The starting design was a 69-residue helical minibinder directed at a DUF1273 family protein from Ruminococcus.

Target sequence: MVRSICFTGHRHIVRTELPALLKELRRVLETAIPQGFVDFYAGGALGWDTYCAQTVLDLREEYPCIALHLVLPCSRGEQTARWTEAQKAAYDCIFREADSCEFVSEEYTKSCMRLRNQRLVELADCCICYCSDPAGRSGTAQTVRMAKQKGIPVINLVK

Starting binder sequence: GKSRAELIDEIVEKFRKKHPEVAEEFAEKGLEEELEELADDFYDEYMFLDDDEAIEIMVEALKEFLREQ

Predicted structure:
Amino acid sequence: MVRSICFTGHRHIVRTELPALLKELRRVLETAIPQGFVDFYAGGALGWDTYCAQTVLDLREEYPCIALHLVLPCSRGEQTARWTEAQKAAYDCIFREADSCEFVSEEYTKSCMRLRNQRLVELADCCICYCSDPAGRSGTAQTVRMAKQKGIPVINLVK
Amino acid sequence: GKSRAELIDEIVEKFRKKHPEVAEEFAEKGLEEELEELADDFYDEYMFLDDDEAIEIMVEALKEFLREQ
């Protein structure tokens, strides 16, 4: 049976925590793949989304059966307008290498991030997140609650 | 409609008017670029809230950043 994972998490991750966090992410994904998790959905944002997408692409070289799917809130021009050149380059690399891509909207709207997050959860059998405020009001916290309401497992890598 | 960049610029301007002492501290410390990056990071996470609510959450994050400097 083919299964899917979505990612949700904050745009800012404490730099000193990052090496250990990415090692744990890789370990979790390596455990999931033999269990039939082969479709990975990422939202295209900075931070967690980017690191998860990059980790999936690295793992795809070892596990050619897995796929990265992008669910994007709005056009590249809208999403990346204020980003640095390095951030845009990382986005472009991920976009080019991904196995599929869908856009929830072309324009940046008051609802596009929420709709993108809702779509990620709709596609997923499991959510792997980096959420420091699960009881809070961030878009990440809302997405985690959507996953819990759907009744799928949520694995939060915040320690 | 307004672009993402225009919406972020507007909420930053509202923040500067509501909390000029915090905005001045960023300027005095030469941290304007960091202010803009923090606002960009926070906006997508909280854009569904009323602007006043989003600003107060952002201000607490900005104050925390300043305490770490």

All structures and binding effects here are model predictions, and experiments might show otherwise.

The binder sat on the target mainly through its first and third helices. Its Ile8, Asp9, Glu36 and Asp40 surrounded target Arg82, while its Arg4, Leu7 and Tyr43 lay against target Tyr108. Binder Glu45 hydrogen-bonded to target Gly139 and Thr140, and the loop residues Met47 and Phe48 rested near target Lys110 and Ser138, respectively.

## Design 1: Arg4→Gln/Met47→Phe

Arg4→Gln/Met47→Phe had a negative predicted effect, so the starting design remained the running best. Arg4 had hydrogen-bonded to target Glu78 and Gln79, and Met47 had nestled among target Tyr108, Lys110 and Met113. The mutant could not be placed reliably, leaving its contacts and each mutation's share unknown.

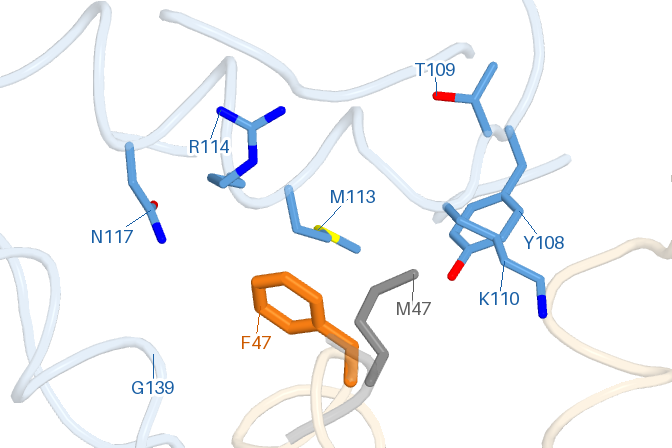
Met47→Phe near target Tyr108, Lys110 and Met113, with the old side chain gray, the new one orange and target residues blue. In every panel, a dashed line is a polar contact in that particular model; a bond that most other predictions lack is treated as absent in the text.

## Design 2: Tyr43→Trp

For Tyr43→Trp, in the third helix, the predicted effect was positive. Tyrosine had simply leaned against target Tyr108, whereas tryptophan, whose larger ring carries an NH donor, hydrogen-bonded to it. That bond may have outweighed the loss of a salt bridge between binder Glu45 and target Arg11. This design became the running best.

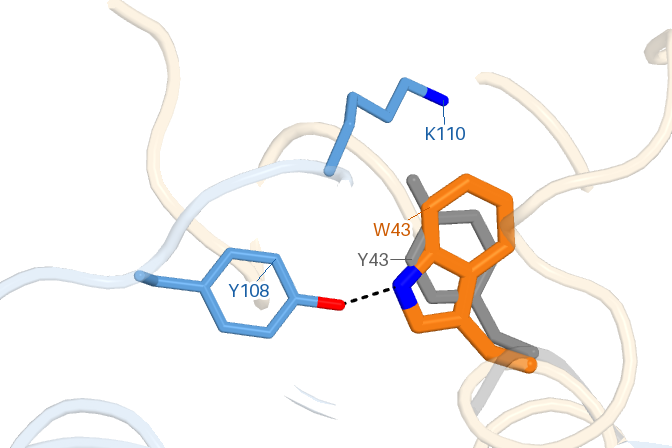
Tyr43→Trp beside target Tyr108 and Lys110.

## Design 3: Glu37→Leu/Tyr46→Ser

The predicted effect of Glu37→Leu/Tyr46→Ser, both in the third helix, was negative, and neither was kept. Glu37 had no lasting target contact, but Tyr46 had covered target Arg137 and Ser138. Serine is probably too small to replace that ring, though no trustworthy pose emerged to test the idea.

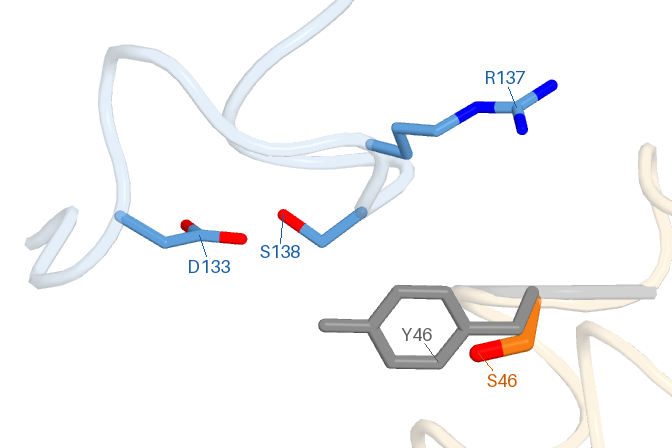
Tyr46→Ser near target Asp133, Arg137 and Ser138.

## Design 4: Met47→Tyr

Met47→Tyr gave a positive predicted effect and was carried forward. The new loop residue gave up methionine's contact with target Tyr108, kept those with Lys110 and Met113, and hydrogen-bonded to the backbone of Arg114. This site seems to reward a side chain that offers both surface and a polar group. Binder Glu36 and Asp40 also gained hydrogen bonds to target Arg82 and Trp83, respectively.

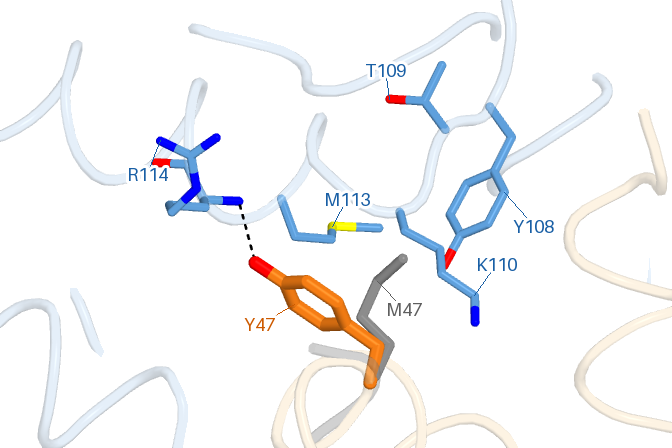
Met47→Tyr among target Lys110, Met113 and Arg114.

## Design 5: Leu7→Lys/Glu37→Gln

With Leu7→Lys/Glu37→Gln the predicted effect was positive, and both joined the running best. Glu37 had only grazed target Thr84 and Gln87, but glutamine, whose amide can donate as well as accept, hydrogen-bonded to Gln87. Lys7 did not hold leucine's contact with target Tyr108 here, and binder Glu45 lost a bond to target Gly139. The amide is a plausible source of the gain, but was never tested alone.

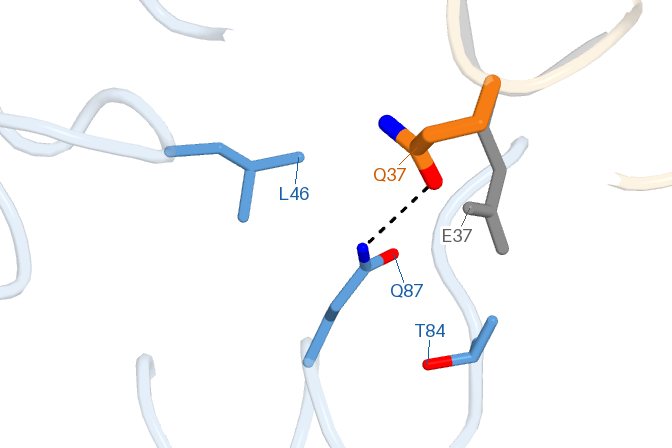
Glu37→Gln near target Thr84 and Gln87.

## Design 6: Arg4→His/Asp40→Glu

Arg4→His/Asp40→Glu produced a strongly negative predicted effect and was discarded. The shorter His4 still touched target Glu78 and Tyr108 but lacked arginine's hydrogen bond to the Gln79 backbone, and binder Trp43 lost its bond to Tyr108. Glu40 kept the salt bridge to target Arg82 and added a hydrogen bond to Trp83, so the contacts cast more suspicion on position 4.

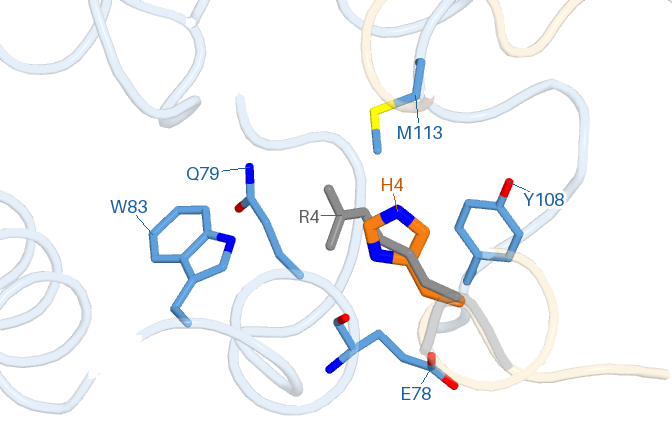
Arg4→His beside target Glu78, Gln79 and Tyr108.

## Design 7: Ile8→Val/Lys63→Arg

The predicted effect was negative for Ile8→Val/Lys63→Arg, leaving the running best unchanged. Valine, one carbon smaller, still lay against target Arg82, and neither residue at position 63 in the fourth helix held a target contact. Binder Arg4 lost its bond to target Gln79, perhaps through a shift of the first helix, but the contacts offer no firm explanation.

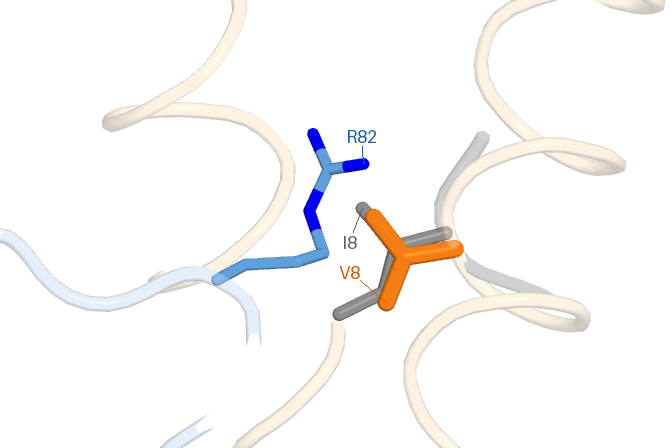
Ile8→Val against target Arg82.

## Design 8: Asp44→Asn/Phe48→Tyr

Asp44→Asn/Phe48→Tyr had a large negative predicted effect, and neither was retained. The neutral Asn44 stayed beside target Arg11 but could not form aspartate's salt bridge. Tyr48 traded contact with target Ser138 for Arg137 and Gln142, hydrogen-bonding to the Arg137 backbone. Farther off, binder Ile8 and Asp40 lost interactions with target Arg82, suggesting a disturbance that the new bonding could not offset.

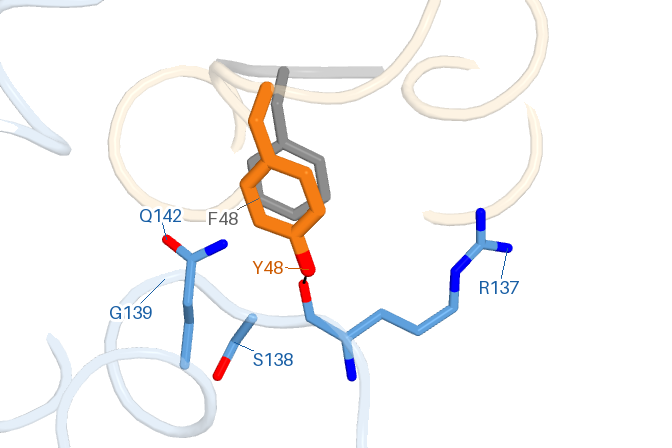
Phe48→Tyr near target Arg137, Ser138 and Gln142.

## Design 9: Tyr47→His

Tyr47→His yielded a positive predicted effect and became the running best. In this comparison tyrosine lay against target Met113 and Arg114, while histidine sat against Lys110 and Met113. Neighboring binder Phe48 gained contact with target Gly139. The smaller polar ring may have let the loop settle more closely.

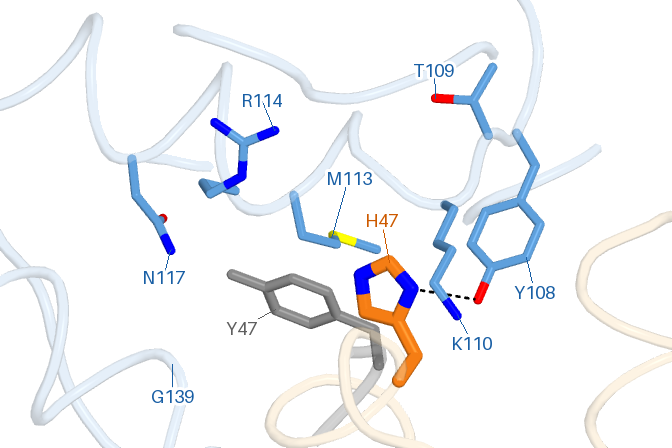
Tyr47→His among target Lys110, Met113 and Arg114.

## Design 10: Val12→Ile/Asp40→Glu

For Val12→Ile/Asp40→Glu the predicted effect was positive, and both were carried forward. Ile12, in the first helix, just brushed target Arg82, where valine had made no lasting contact. Glu40 preserved aspartate's links to target Arg82 and Trp83, and its longer chain also lay along Arg82. Binder Asp51 gained a salt bridge to target Lys110. The credit cannot be divided, but Glu40 was evidently tolerated, pointing again to His4 in design 6.

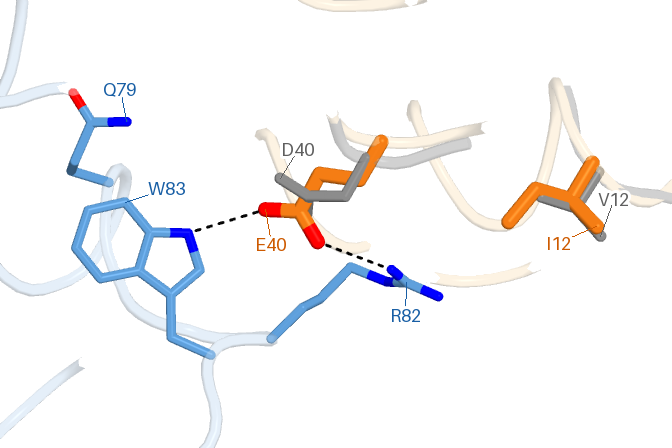
Asp40→Glu and Val12→Ile near target Gln79, Arg82 and Trp83.

## Design 11: Glu36→Lys/Tyr46→Phe

The predicted effect of Glu36→Lys/Tyr46→Phe was strongly negative, so the running best stood. Lys36 replaced a salt bridge to target Arg82 with a glancing contact between like charges. Phe46 covered target Arg137 and Ser138 as tyrosine had, while binder Asp51 lost its bridge to target Lys110. Charge reversal is the likelier cause, although the missing hydroxyl may also have mattered.

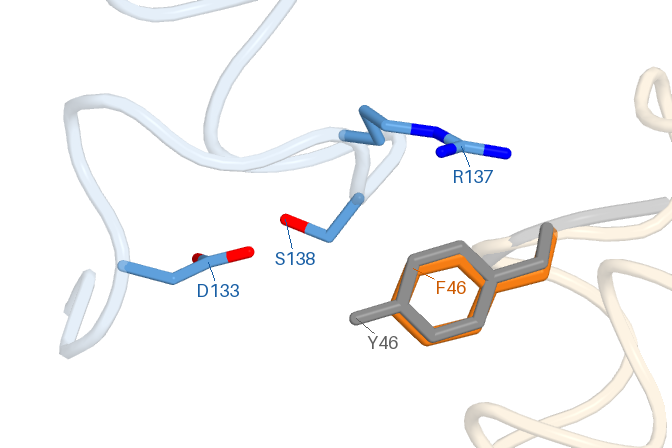
Tyr46→Phe beside target Asp133, Arg137 and Ser138.

## Design 12: Phe48→Asp

Phe48→Asp had a negative predicted effect and was dropped. Phenylalanine had spread across target Ser138, Gly139 and Gln142, whereas aspartate only skimmed Lys110, Arg114 and Gln142. Binder Trp43 also lost its bond to target Tyr108. Despite the positive charges nearby, this site appears to prefer a broad ring to a small acid.

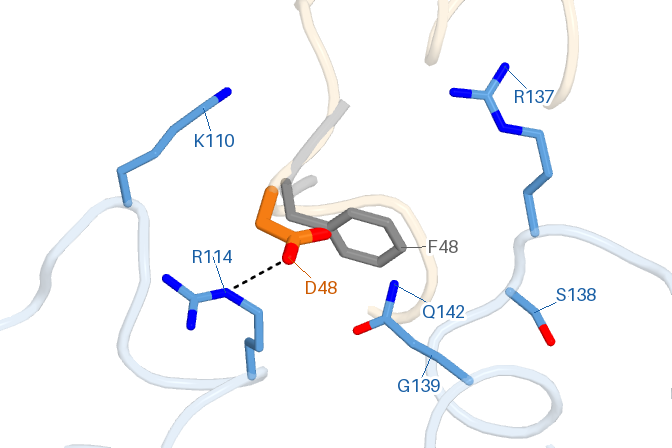
Phe48→Asp near target Arg114, Ser138, Gly139 and Gln142.

## Design 13: Arg4→His/His47→Tyr

With Arg4→His/His47→Tyr, the predicted effect was markedly negative, and neither was kept. His4 again lacked the bond to target Gln79. In the running best, His47 hydrogen-bonded to target Tyr108 and Lys110, and tyrosine exchanged these links for a bond to the Arg114 backbone. Binder Leu49 and Asp51 also let go of Lys110, so both ends of the interface seem to have suffered.

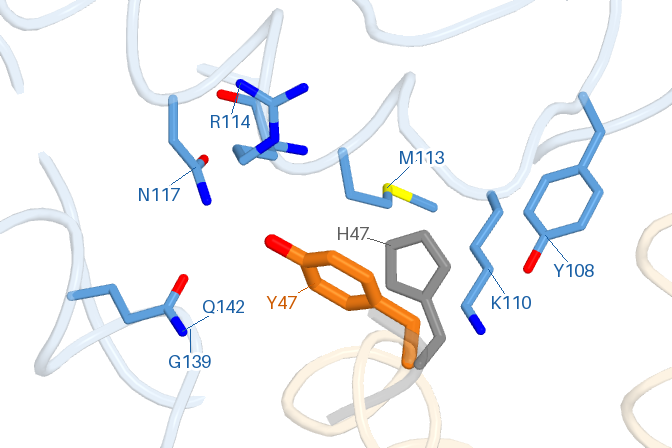
His47→Tyr near target Tyr108, Lys110, Met113 and Arg114.

## Design 14: His47→Tyr

On its own, His47→Tyr gave a negative predicted effect, and histidine stayed. Tyrosine bonded to the backbones of target Met113 and Arg114, but the bonds from binder positions 47, 49 and 51 to target Lys110 disappeared. Histidine probably suits this loop because it helps its neighbors engage too. The milder setback relative to design 13 suggests that His4 carried its own cost.

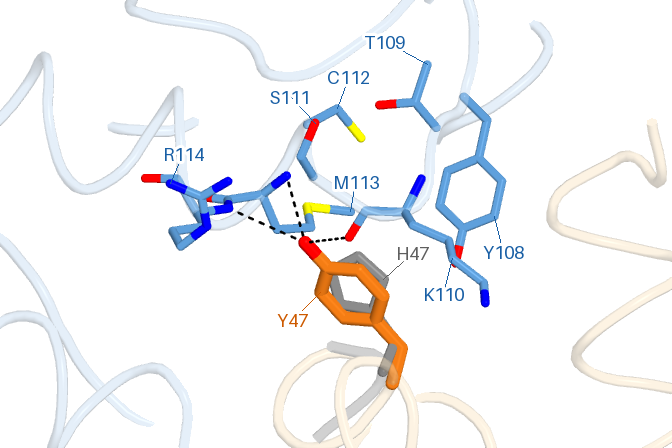
His47→Tyr beside target Lys110, Met113 and Arg114.

## Design 15: Arg4→His/Phe48→Asp

Arg4→His/Phe48→Asp showed a strongly negative predicted effect and was set aside. Asp48 now formed a salt bridge to target Arg114 but abandoned phenylalanine's patch, and His4 lost touch with target Gln79. Binder Gln37 and Trp43 also lost their hydrogen bonds to the target. The setback exceeded that of Asp48 alone, again implicating position 4.

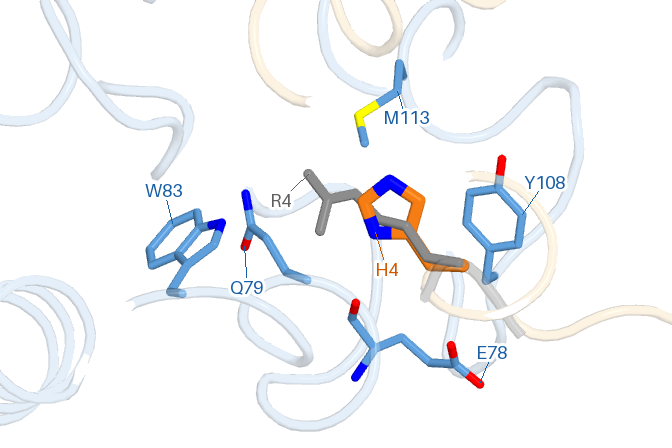
Arg4→His near target Glu78, Gln79 and Tyr108.

## Design 16: Arg4→His/Ala61→Gly

For Arg4→His/Ala61→Gly the predicted effect was large and negative, and the running best was unchanged. His4 once more missed target Gln79, and binder Leu49 and Asp51 released target Lys110. Position 61 made no lasting target contact either way, though glycine tends to destabilize helices and may have loosened the fourth.

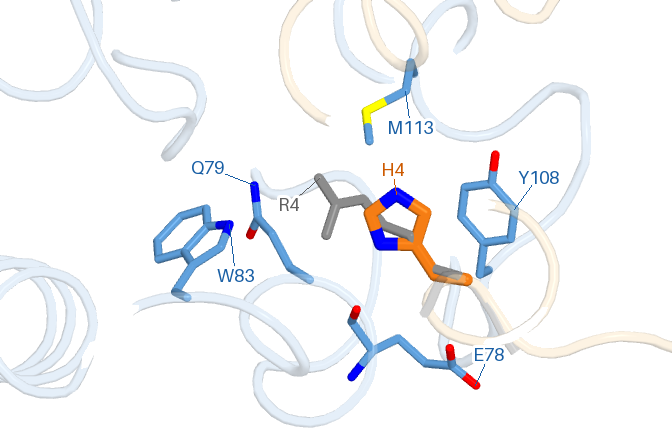
Arg4→His with target Glu78, Gln79 and Tyr108.

## Design 17: Arg4→Trp

The predicted effect of Arg4→Trp was strongly negative, so arginine stayed. Tryptophan kept the main-chain bond to target Glu78 and lay against Tyr108 and Met113, but lost Gln79. Hydrogen bonds from binder Trp43 to target Tyr108, and from binder His47 and Leu49 to target Lys110, were lost as well. Bulk apparently could not replace arginine's long, flexible, hydrogen-bonding side chain.

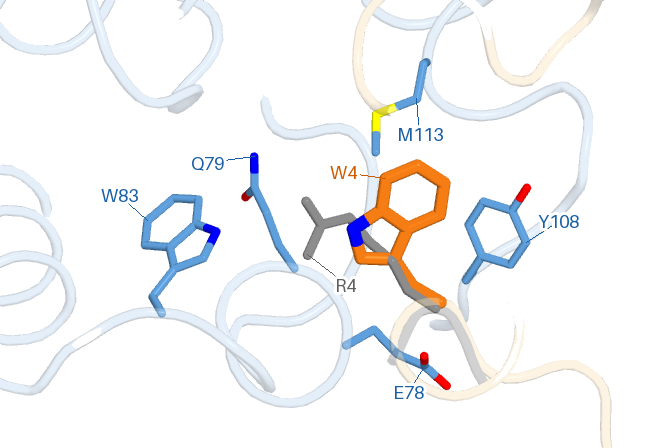
Arg4→Trp among target Glu78, Gln79, Tyr108 and Met113.

## What the predictions favor

The overall best was design 10, carrying Leu7→Lys/Val12→Ile/Glu37→Gln/Asp40→Glu/Tyr43→Trp/Met47→His. Its predicted effect relative to the start was strongly positive, and its interface was modelled with confidence.

Final binder sequence: GKSRAEKIDEIIEKFRKKHPEVAEEFAEKGLEEELEQLAEDFWDEYHFLDDDEAIEIMVEALKEFLREQ

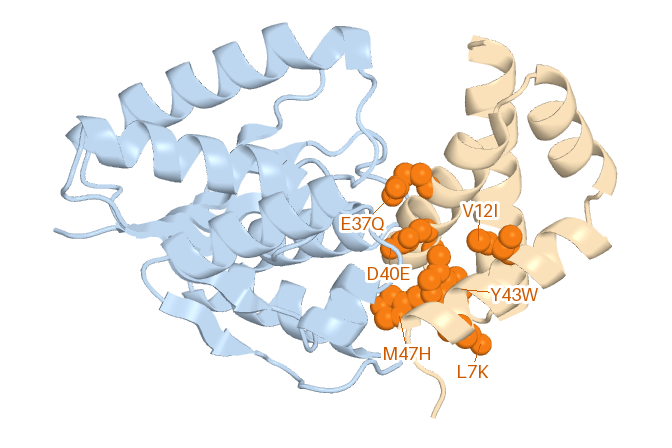
The whole final complex, with the target pale blue, the binder pale orange and side chains that differ from the start as orange spheres.

The predictions favor arginine at binder position 4, reaching the backbone of target Gln79 beside Tyr108, with tryptophan at 43 bonding to that tyrosine. Around target Arg82 they favor acids at 36 and 40, alongside Asp9 and Ile8, and near target Gln87 an amide at 37, though these preferences were not isolated. In the loop they favor histidine at 47, which joins Leu49 and Asp51 in holding target Lys110, and phenylalanine at 48 over target Ser138, Gly139 and Gln142. Binder Glu45, never varied, supplied hydrogen bonds to target His10, Gly139 and Thr140, and Tyr46 covered target Arg137.

The clearest things to avoid, on these predictions, are replacing Arg4, enlarging His47 to tyrosine and putting a small acid at 48. Paired mutations also caution against a positive charge at 36, a neutral residue at 44 and a small side chain at 46.